Substitutions in a nanobody against SufU

The target is SufU, the Fe-S cluster assembly sulfur transfer protein of Pseudostreptobacillus hongkongensis: MNLEKLYQQTILEYNRSDLKKEIDDPTDVERGHNPSCGDDLSLVLKIDGNKIVDASFLGNGCAISTASSAILVELIKDKDVDFAKKLVTAFFKMMKSESLTEDERNILGNSEILEITKDMPARIKCSTLSWHSLKVILEKY

Our starting binder is this nanobody, numbered sequentially rather than by an antibody scheme: QVQLQESGGGLVQPGGSLRLSCAASGTTFAIRGMGWYRQAPGKERELVASITNLGRTNYAESVEGRFTISRDNVKNTLYLQMNSLKPEDTAMYYCRDEYTKSWGQGTQVTVSS

A model of the two together, with the target as the first chain:
């Protein structure tokens, strides 16, 4: 399977899954809104101490922003805040075409597939939407 | 829902080899990060090796150079080739879907003379 087909399959499968859910007593909600394409997704976290004990997203987004949000919540659930900060840093380095270490590439996990969007102006806003929301949330910690 | 079934464990002498398999059913194996974990009696479950959807691998220091993780996205199967086995490798081995956090039932590996 080539990279383009894996990317397309990834987007499709994450959009078929039932990933949006409400979280009981969330500690953080951050809206991500892209008026250009109508994306309106909120990242929802429950942080207890230094640990992200639950994560989800709510609202309406395009296929790319939905899949990117699903991958993001998959990666940070049950991780500590310090891990999530390293993940966000590595993700934006990747999307800006900055050099990453092997450890930074390993932290990215399944989100590494989203690199394919970095040179596509219409798609990069969708793929980064919830990652910006996470960055804002994490500044409080 | 992803279902995971490990196989290939058994009794082997020190220095021997085994190949573990993990058959995945349900949706799209190809997009999943996967891992092998192990748990010896009285110890916590530990990561042995992981592989991302893009094929990037990572290994515990204790197994690096001896074990090789791989995946077959056509057969929806995760593998662990274990060479130069030591008594310390004796454990129940589990595969894990890192997306759903789902576990298989495990397969026993026993390295003993």
């Amino acid at each position: 399977m080539n990279l383009e087909k894996l990317y397309q399959q990834t987007i499709l499968e994450y959009n078929r899954s039932d990933l949006k859910k409400e979280i009981d007593d969330p500690t953080d909600v951050e809206r991500g809104h892209n008026p250009s394409c109508g994306d309106d997704l909120s990242l929802v976290l429950k942080i207890d101490g230094n640990k992200i004990v639950d994560a989800s997203f709510l609202g309406n987004g395009c296929a790319i922003s939905t899949a990117s949000s699903a991958i993001l919540v998959e990666l940070i659930k049950d991780k500590d805040v310090d891990f999530a900060k390293k993940l966000v840093t590595a993700f934006f380095k990747m999307m800006k075409s900055e050099s990453l270490t092997e450890d930074e590439r390993n932290i990215l996990g399944n989100s590494e597939i989203l690199e394919i969007t970095k040179d596509m102006p219409a798609r990069i806003k969708c793929s980064t939407l919830s990652w910006h929301s996470l960055k804002v949330i994490l500044e409080k910690y | 829902q992803v279902q995971l079934q490990e196989s290939g464990g058994g009794l082997v002498q020190p220095g021997g080899s085994l190949r573990l398999s993990c058959a995945a059913s349900g949706t799209t194996f190809a997009i999943r990060g996967m891992g092998w974990y192990r748990q010896a009696p009285g110890k916590e479950r530990e990561l042995v090796a992981s592989i991302t959807n893009l094929g990037r691998t990572n290994y515990a220091e204790s197994v690096e150079g001896r074990f090789t993780i791989s995946r077959d996205n056509v057969k929806n199967t995760l593998y662990l080739q274990m060479n130069s086995l030591k008594p310390e490798d004796t454990a129940m081995y589990y595969c894990r879907d890192e997306y759903t956090k789902s576990w298989g039932q495990g397969t026993q590996v026993t390295v003993s003379s």

Every structure and binding effect here is predicted, and none is measured.

We begin with G33A+Y99A. With both substitutions in place, the binder is predicted to hold the target better. In CDR1, Gly33 makes a backbone hydrogen bond to target Asn110, which Ala33 only grazes. In CDR3, Tyr99 rests against target Tyr14 and Glu74, and alanine keeps just Glu74. Meanwhile, binder Asn53 gains a hydrogen bond to the backbone of Asn110. That may offset the losses, but we cannot credit either substitution alone. This mutant becomes our template, the best design so far, on which we build.

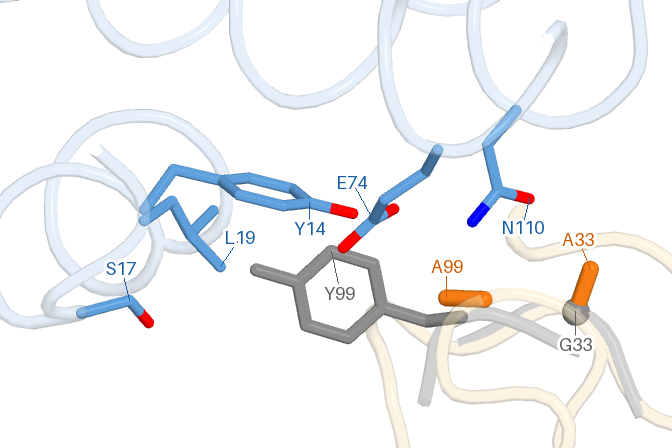
G33A+Y99A near target Tyr14, Glu74 and Asn110, with old side chains in gray, new ones in orange and target residues in blue. Only one of the repeated predictions is pictured each time, with dashes for its possible hydrogen bonds; the text goes by what most predictions agree on, which may be fewer bonds.

For I31V, the computed verdict is beneficial. Valine, one carbon smaller, gives up target Tyr14 but still lies against Gln9, Thr10 and Glu13 and keeps the backbone hydrogen bond to Asn110. Next door, binder Arg32 gains a salt bridge with target Glu13, and binder Asn53 trades its newly gained hydrogen bond for one to target Thr10. Perhaps the smaller side chain lets CDR1 settle more comfortably on this helix. Val31 joins the template.

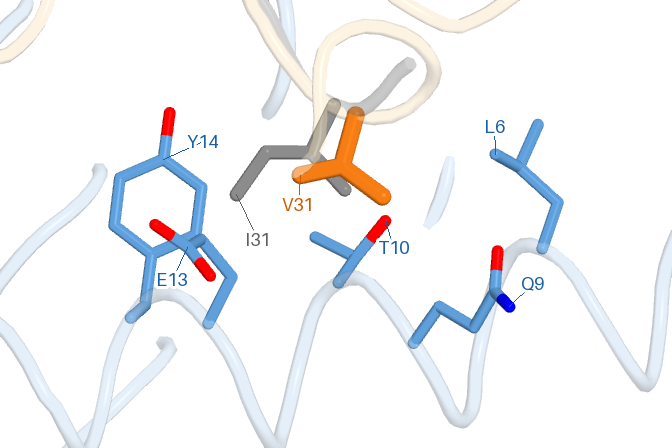
I31V beside target Gln9, Thr10, Glu13 and Tyr14.

The N53I substitution severely compromises predicted affinity. In CDR2, Asn53 hydrogen-bonds to target Thr10 and, through its backbone, to Asn110. Isoleucine touches target Asn110 and Ile113 but makes neither bond, and binder Thr52, Leu54 and Arg56 lose contacts too. Hydrophobic contact seems a poor replacement for polar bonds that may position the whole loop. We keep Asn53.

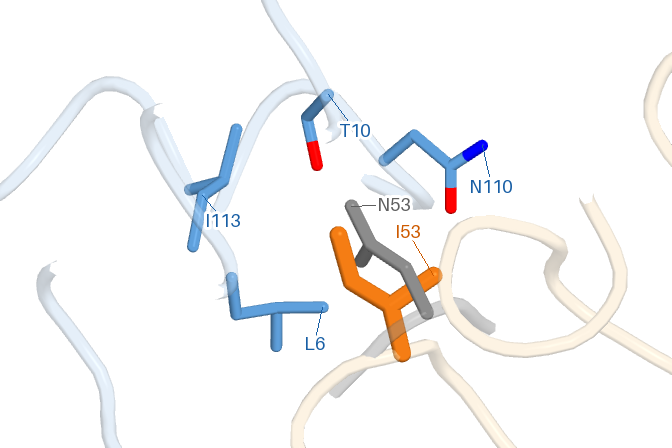
N53I among target Leu6, Thr10, Asn110 and Ile113.

Following N53F, we expect the target to be bound far less well than by the template. This mutant cannot be placed reliably on SufU, so there are no new contacts to read. Like isoleucine, phenylalanine lacks asparagine's amide, and losing the bond to target Thr10 could underlie both results.

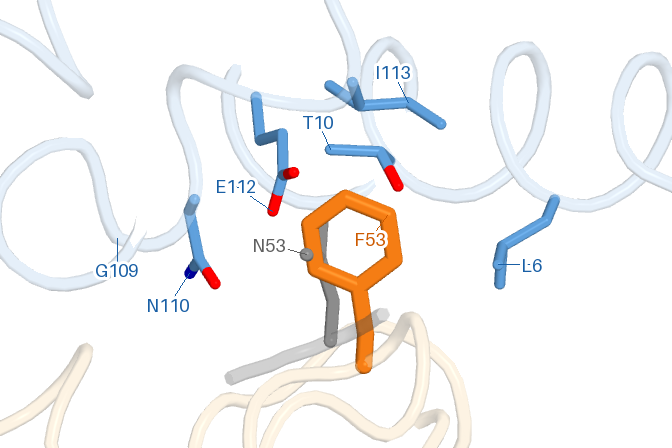
N53F with target Leu6, Thr10, Asn110 and Ile113.

Now take V31T+T52I. Relative to the template, predicted binding deteriorates sharply, and no dependable complex emerges. Threonine puts a hydroxyl where Val31 meets target Gln9, Thr10 and Glu13, while isoleucine removes one where Thr52 of CDR2 meets target Gly109. Either change in polarity could be responsible, and neither is kept.

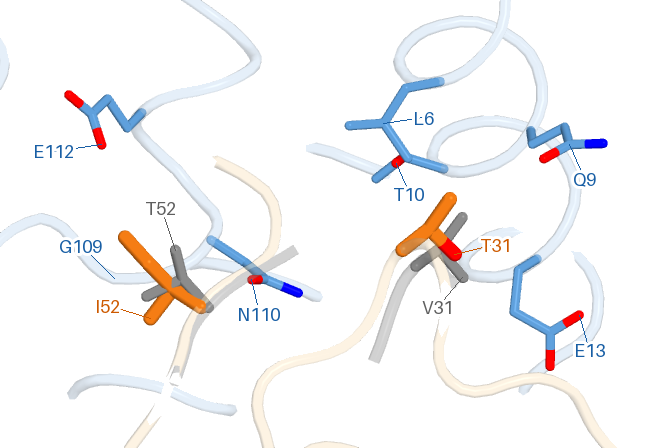
V31T+T52I laid onto the template's pose, near target Gln9, Thr10, Glu13 and Gly109.

With V31Q+K101Y in place, the binder is expected to bind much more weakly, and its position on the target is uncertain. Glutamine is longer and more polar than valine and may fit poorly against the target helix carrying Thr10. Lys101 in CDR3 only brushes target Glu74, but a tyrosine there could cause trouble of its own. The template stands.

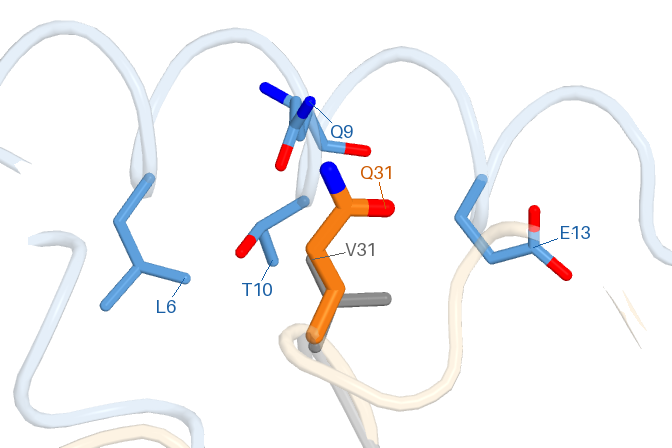
V31Q laid onto the template's pose, beside target Leu6, Gln9, Thr10 and Glu13.

For T52N, the prediction is favorable. Threonine simply sits against target Gly109. Asparagine keeps that contact and adds hydrogen bonds to the backbone of Gly109 and to target Glu112, although binder Leu54 loses touch with target Leu6. The amide probably reaches polar partners that threonine's shorter side chain cannot. We carry Asn52 forward.

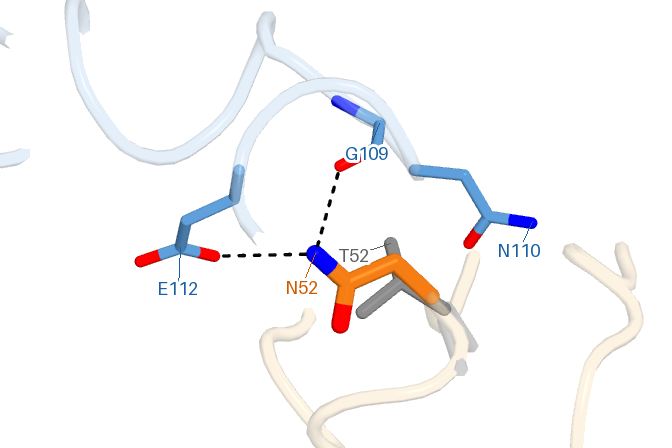
T52N next to target Gly109, Asn110 and Glu112.

The A99Y substitution, which restores the original tyrosine, leaves modelled affinity about the same. Alanine hardly reaches target Glu74, whereas tyrosine lies against target Tyr14 and Ser17 and hydrogen-bonds to the backbone of Glu13. The contacts don't explain why this brings no gain, but we learn that a larger interface need not be a better one. The template retains Ala99.

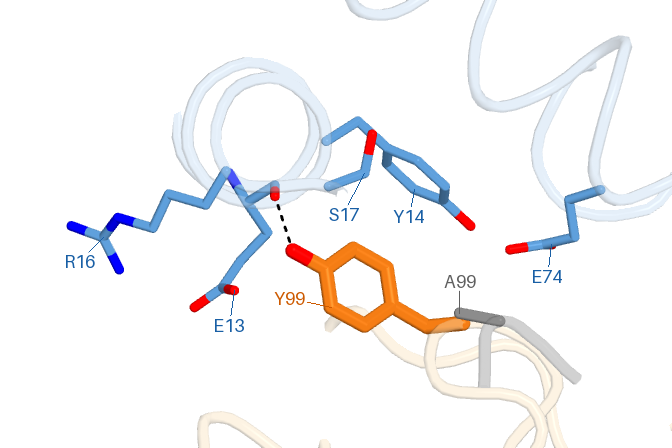
A99Y with target Glu13, Tyr14, Ser17 and Glu74.

Following T28N+T57P, the target is predicted to be bound better than by the template. In CDR1, Thr28 hydrogen-bonds to target Glu13, while Asn28 merely skims Gln9 and Glu13. In CDR2, position 57 makes only glancing contact with target Asn106, before and after. These contacts do not account for the gain. Proline may stiffen the loop in a useful shape, but neither substitution is tested alone. Both enter the template.

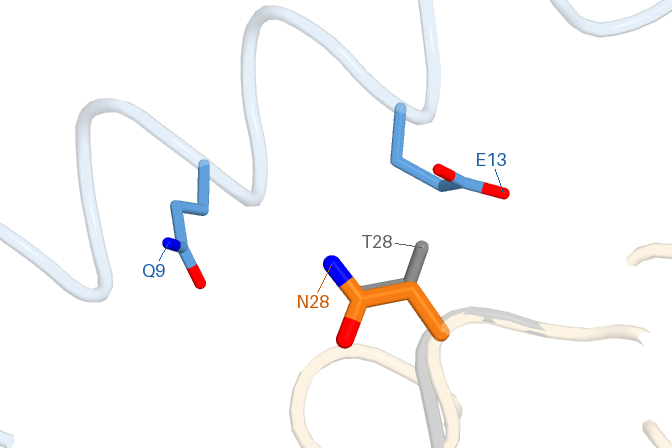
T28N beside target Gln9 and Glu13.

Consider L54R. Compared with the template, computed binding falls steeply. Leu54 in CDR2 nestles against target Glu112 and Ile113. Arginine keeps those contacts, reaches target Leu3, hydrogen-bonds to the backbone of Glu112 and forms a salt bridge with Glu115. However, it also brings positive charge near target Arg105, and binder Glu98 loses contact with target Glu74. Repulsion and the cost of partly burying a charge may outweigh the new bonds. Leu54 stays.

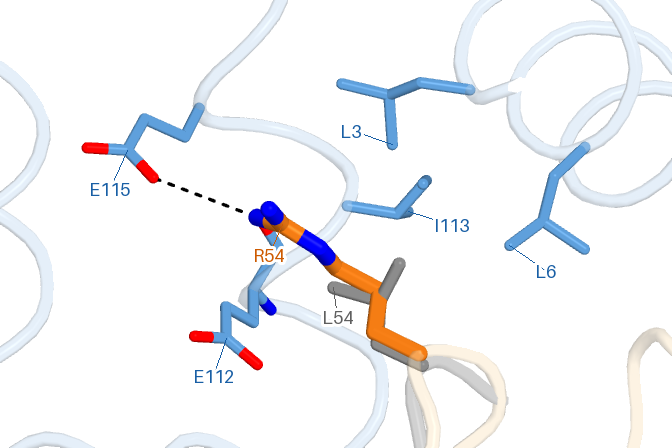
L54R among target Leu3, Glu112, Ile113 and Glu115.

With R56E in place, the binder is predicted to hold the target far less well. Arg56 in CDR2 lies along target Arg105, Asn106 and Glu112, forming a salt bridge with Glu112. You might think reversing its charge would help beside Arg105, yet the mutant finds no convincing binding position. A likely reason is that glutamate forfeits the salt bridge and faces another acid.

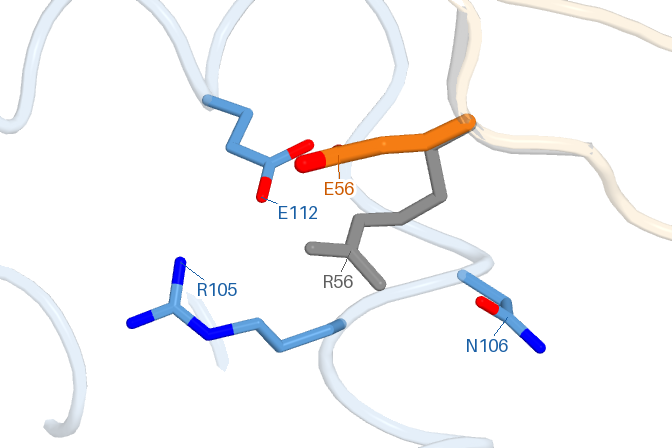
R56E laid onto the template's pose, with target Arg105, Asn106 and Glu112.

The N52Y substitution greatly weakens predicted affinity and leaves the complex unresolved. Binder Asn52 fits against target Gly109 and bonds to both its backbone and Glu112. Tyrosine can form hydrogen bonds too, but its ring is probably too large to reproduce that geometry. We stay with asparagine.

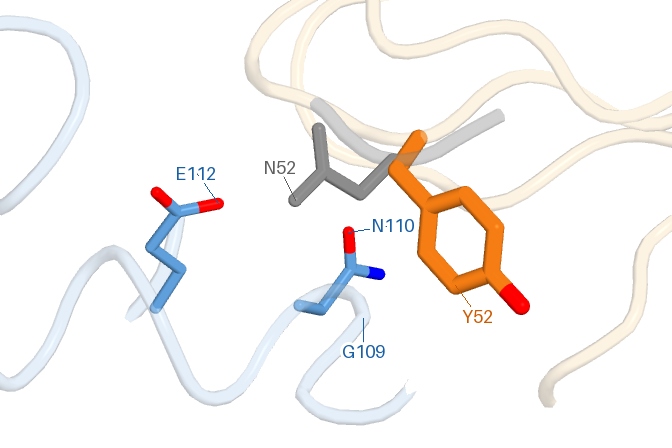
N52Y near target Gly109, Asn110 and Glu112.

Following R56L, we expect the target to be held much more weakly than by the template, and we have no trustworthy arrangement to inspect. Leucine removes the like charge near target Arg105 without adding an acid, but it cannot pair with Glu112. This suggests that losing arginine is costly in itself, so we keep it.

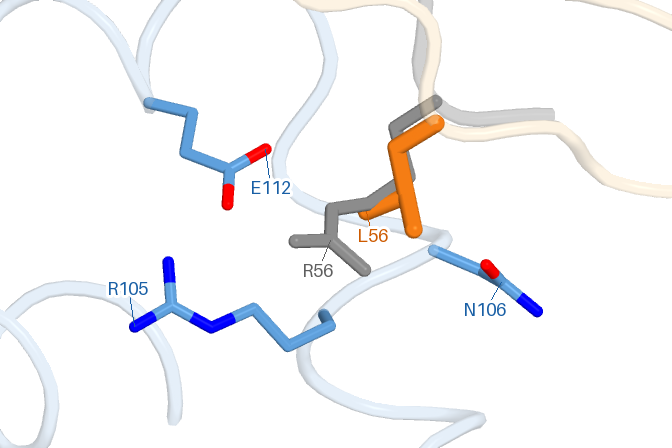
R56L beside target Arg105, Asn106 and Glu112.

We turn to L54K. Relative to the template, modelled binding deteriorates badly, and the mutant has no well-defined place on SufU. Lysine, like arginine, puts a long, positively charged side chain where leucine meets target Glu112 and Ile113. Both results suggest that this spot prefers a hydrophobic residue despite the nearby acids. The template is unchanged.

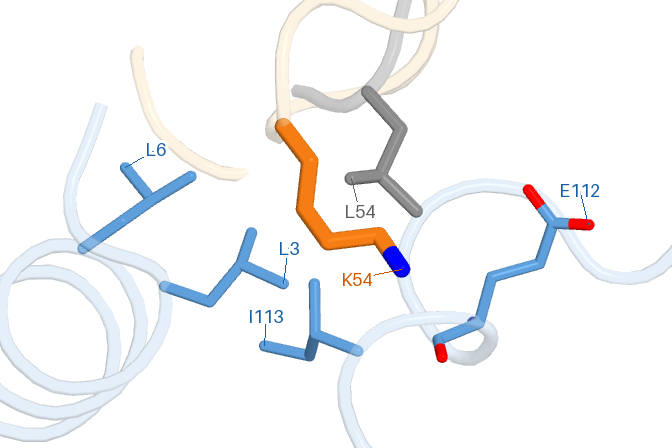
L54K with target Leu3, Leu6, Glu112 and Ile113.

With R56F+P57G in place, the binder is predicted to bind far worse, with no reliable fit to the target. Phenylalanine cannot replace the salt bridge to target Glu112, and glycine may loosen CDR2 where proline lightly touches target Asn106. We cannot separate the effects, although the single substitutions at position 56 suggest that losing arginine could be enough. Neither is adopted.

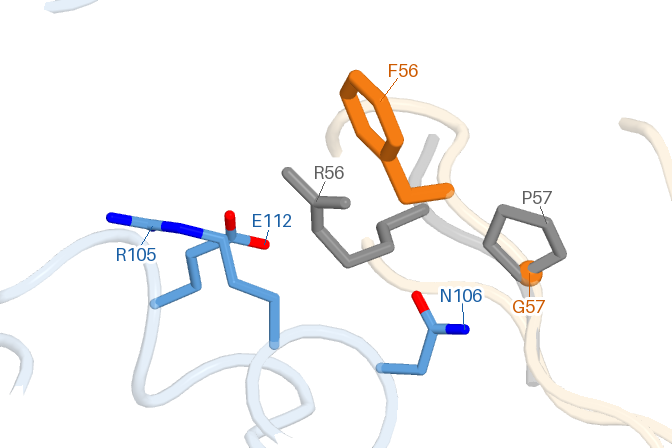
R56F+P57G laid onto the template's pose, near target Arg105, Asn106 and Glu112.

The best design overall carries T28N+I31V+G33A+T52N+T57P+Y99A. Its interface is modelled with confidence, and it is predicted to bind far better than the starting nanobody.

Here is its sequence: QVQLQESGGGLVQPGGSLRLSCAASGTNFAVRAMGWYRQAPGKERELVASINNLGRPNYAESVEGRFTISRDNVKNTLYLQMNSLKPEDTAMYYCRDEATKSWGQGTQVTVSS

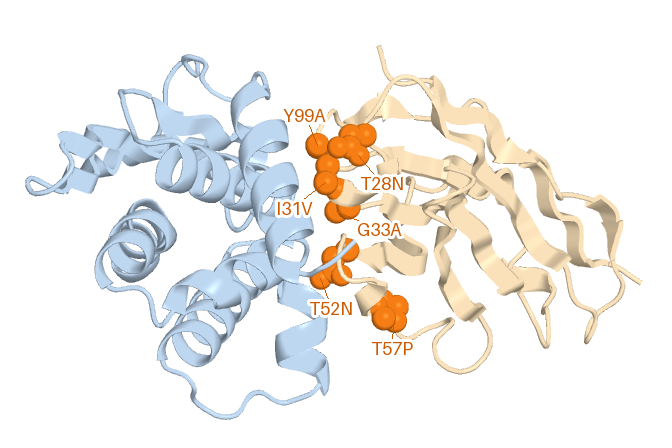
The whole final complex, with SufU in pale blue, the binder in pale orange and side chains that differ from the start as orange spheres.

So what does SufU want from a binder? The predictions favor an interface carried largely by CDR2, against the target stretch from Arg105 to Ile113. They favor compact amides at binder positions 52 and 53, the first bonding to target Gly109 and Glu112, the second linking target Thr10 and Asn110. Beside these, they favor hydrophobic Leu54 against target Ile113 and positively charged Arg56 paired with target Glu112.

In CDR1, they favor a small hydrophobic Val31 on the helix around target Thr10, with binder Arg32 pairing with target Glu13. Binder Asn28 and Pro57 are supported only as a pair. CDR3 meets target Glu74 through Glu98 and Lys101, while position 99 accepts alanine or tyrosine about equally. The predictions argue against a bulky ring at 52, large hydrophobic side chains at 53, positive charge at 54, and trading the arginine at 56 for an acidic or hydrophobic residue.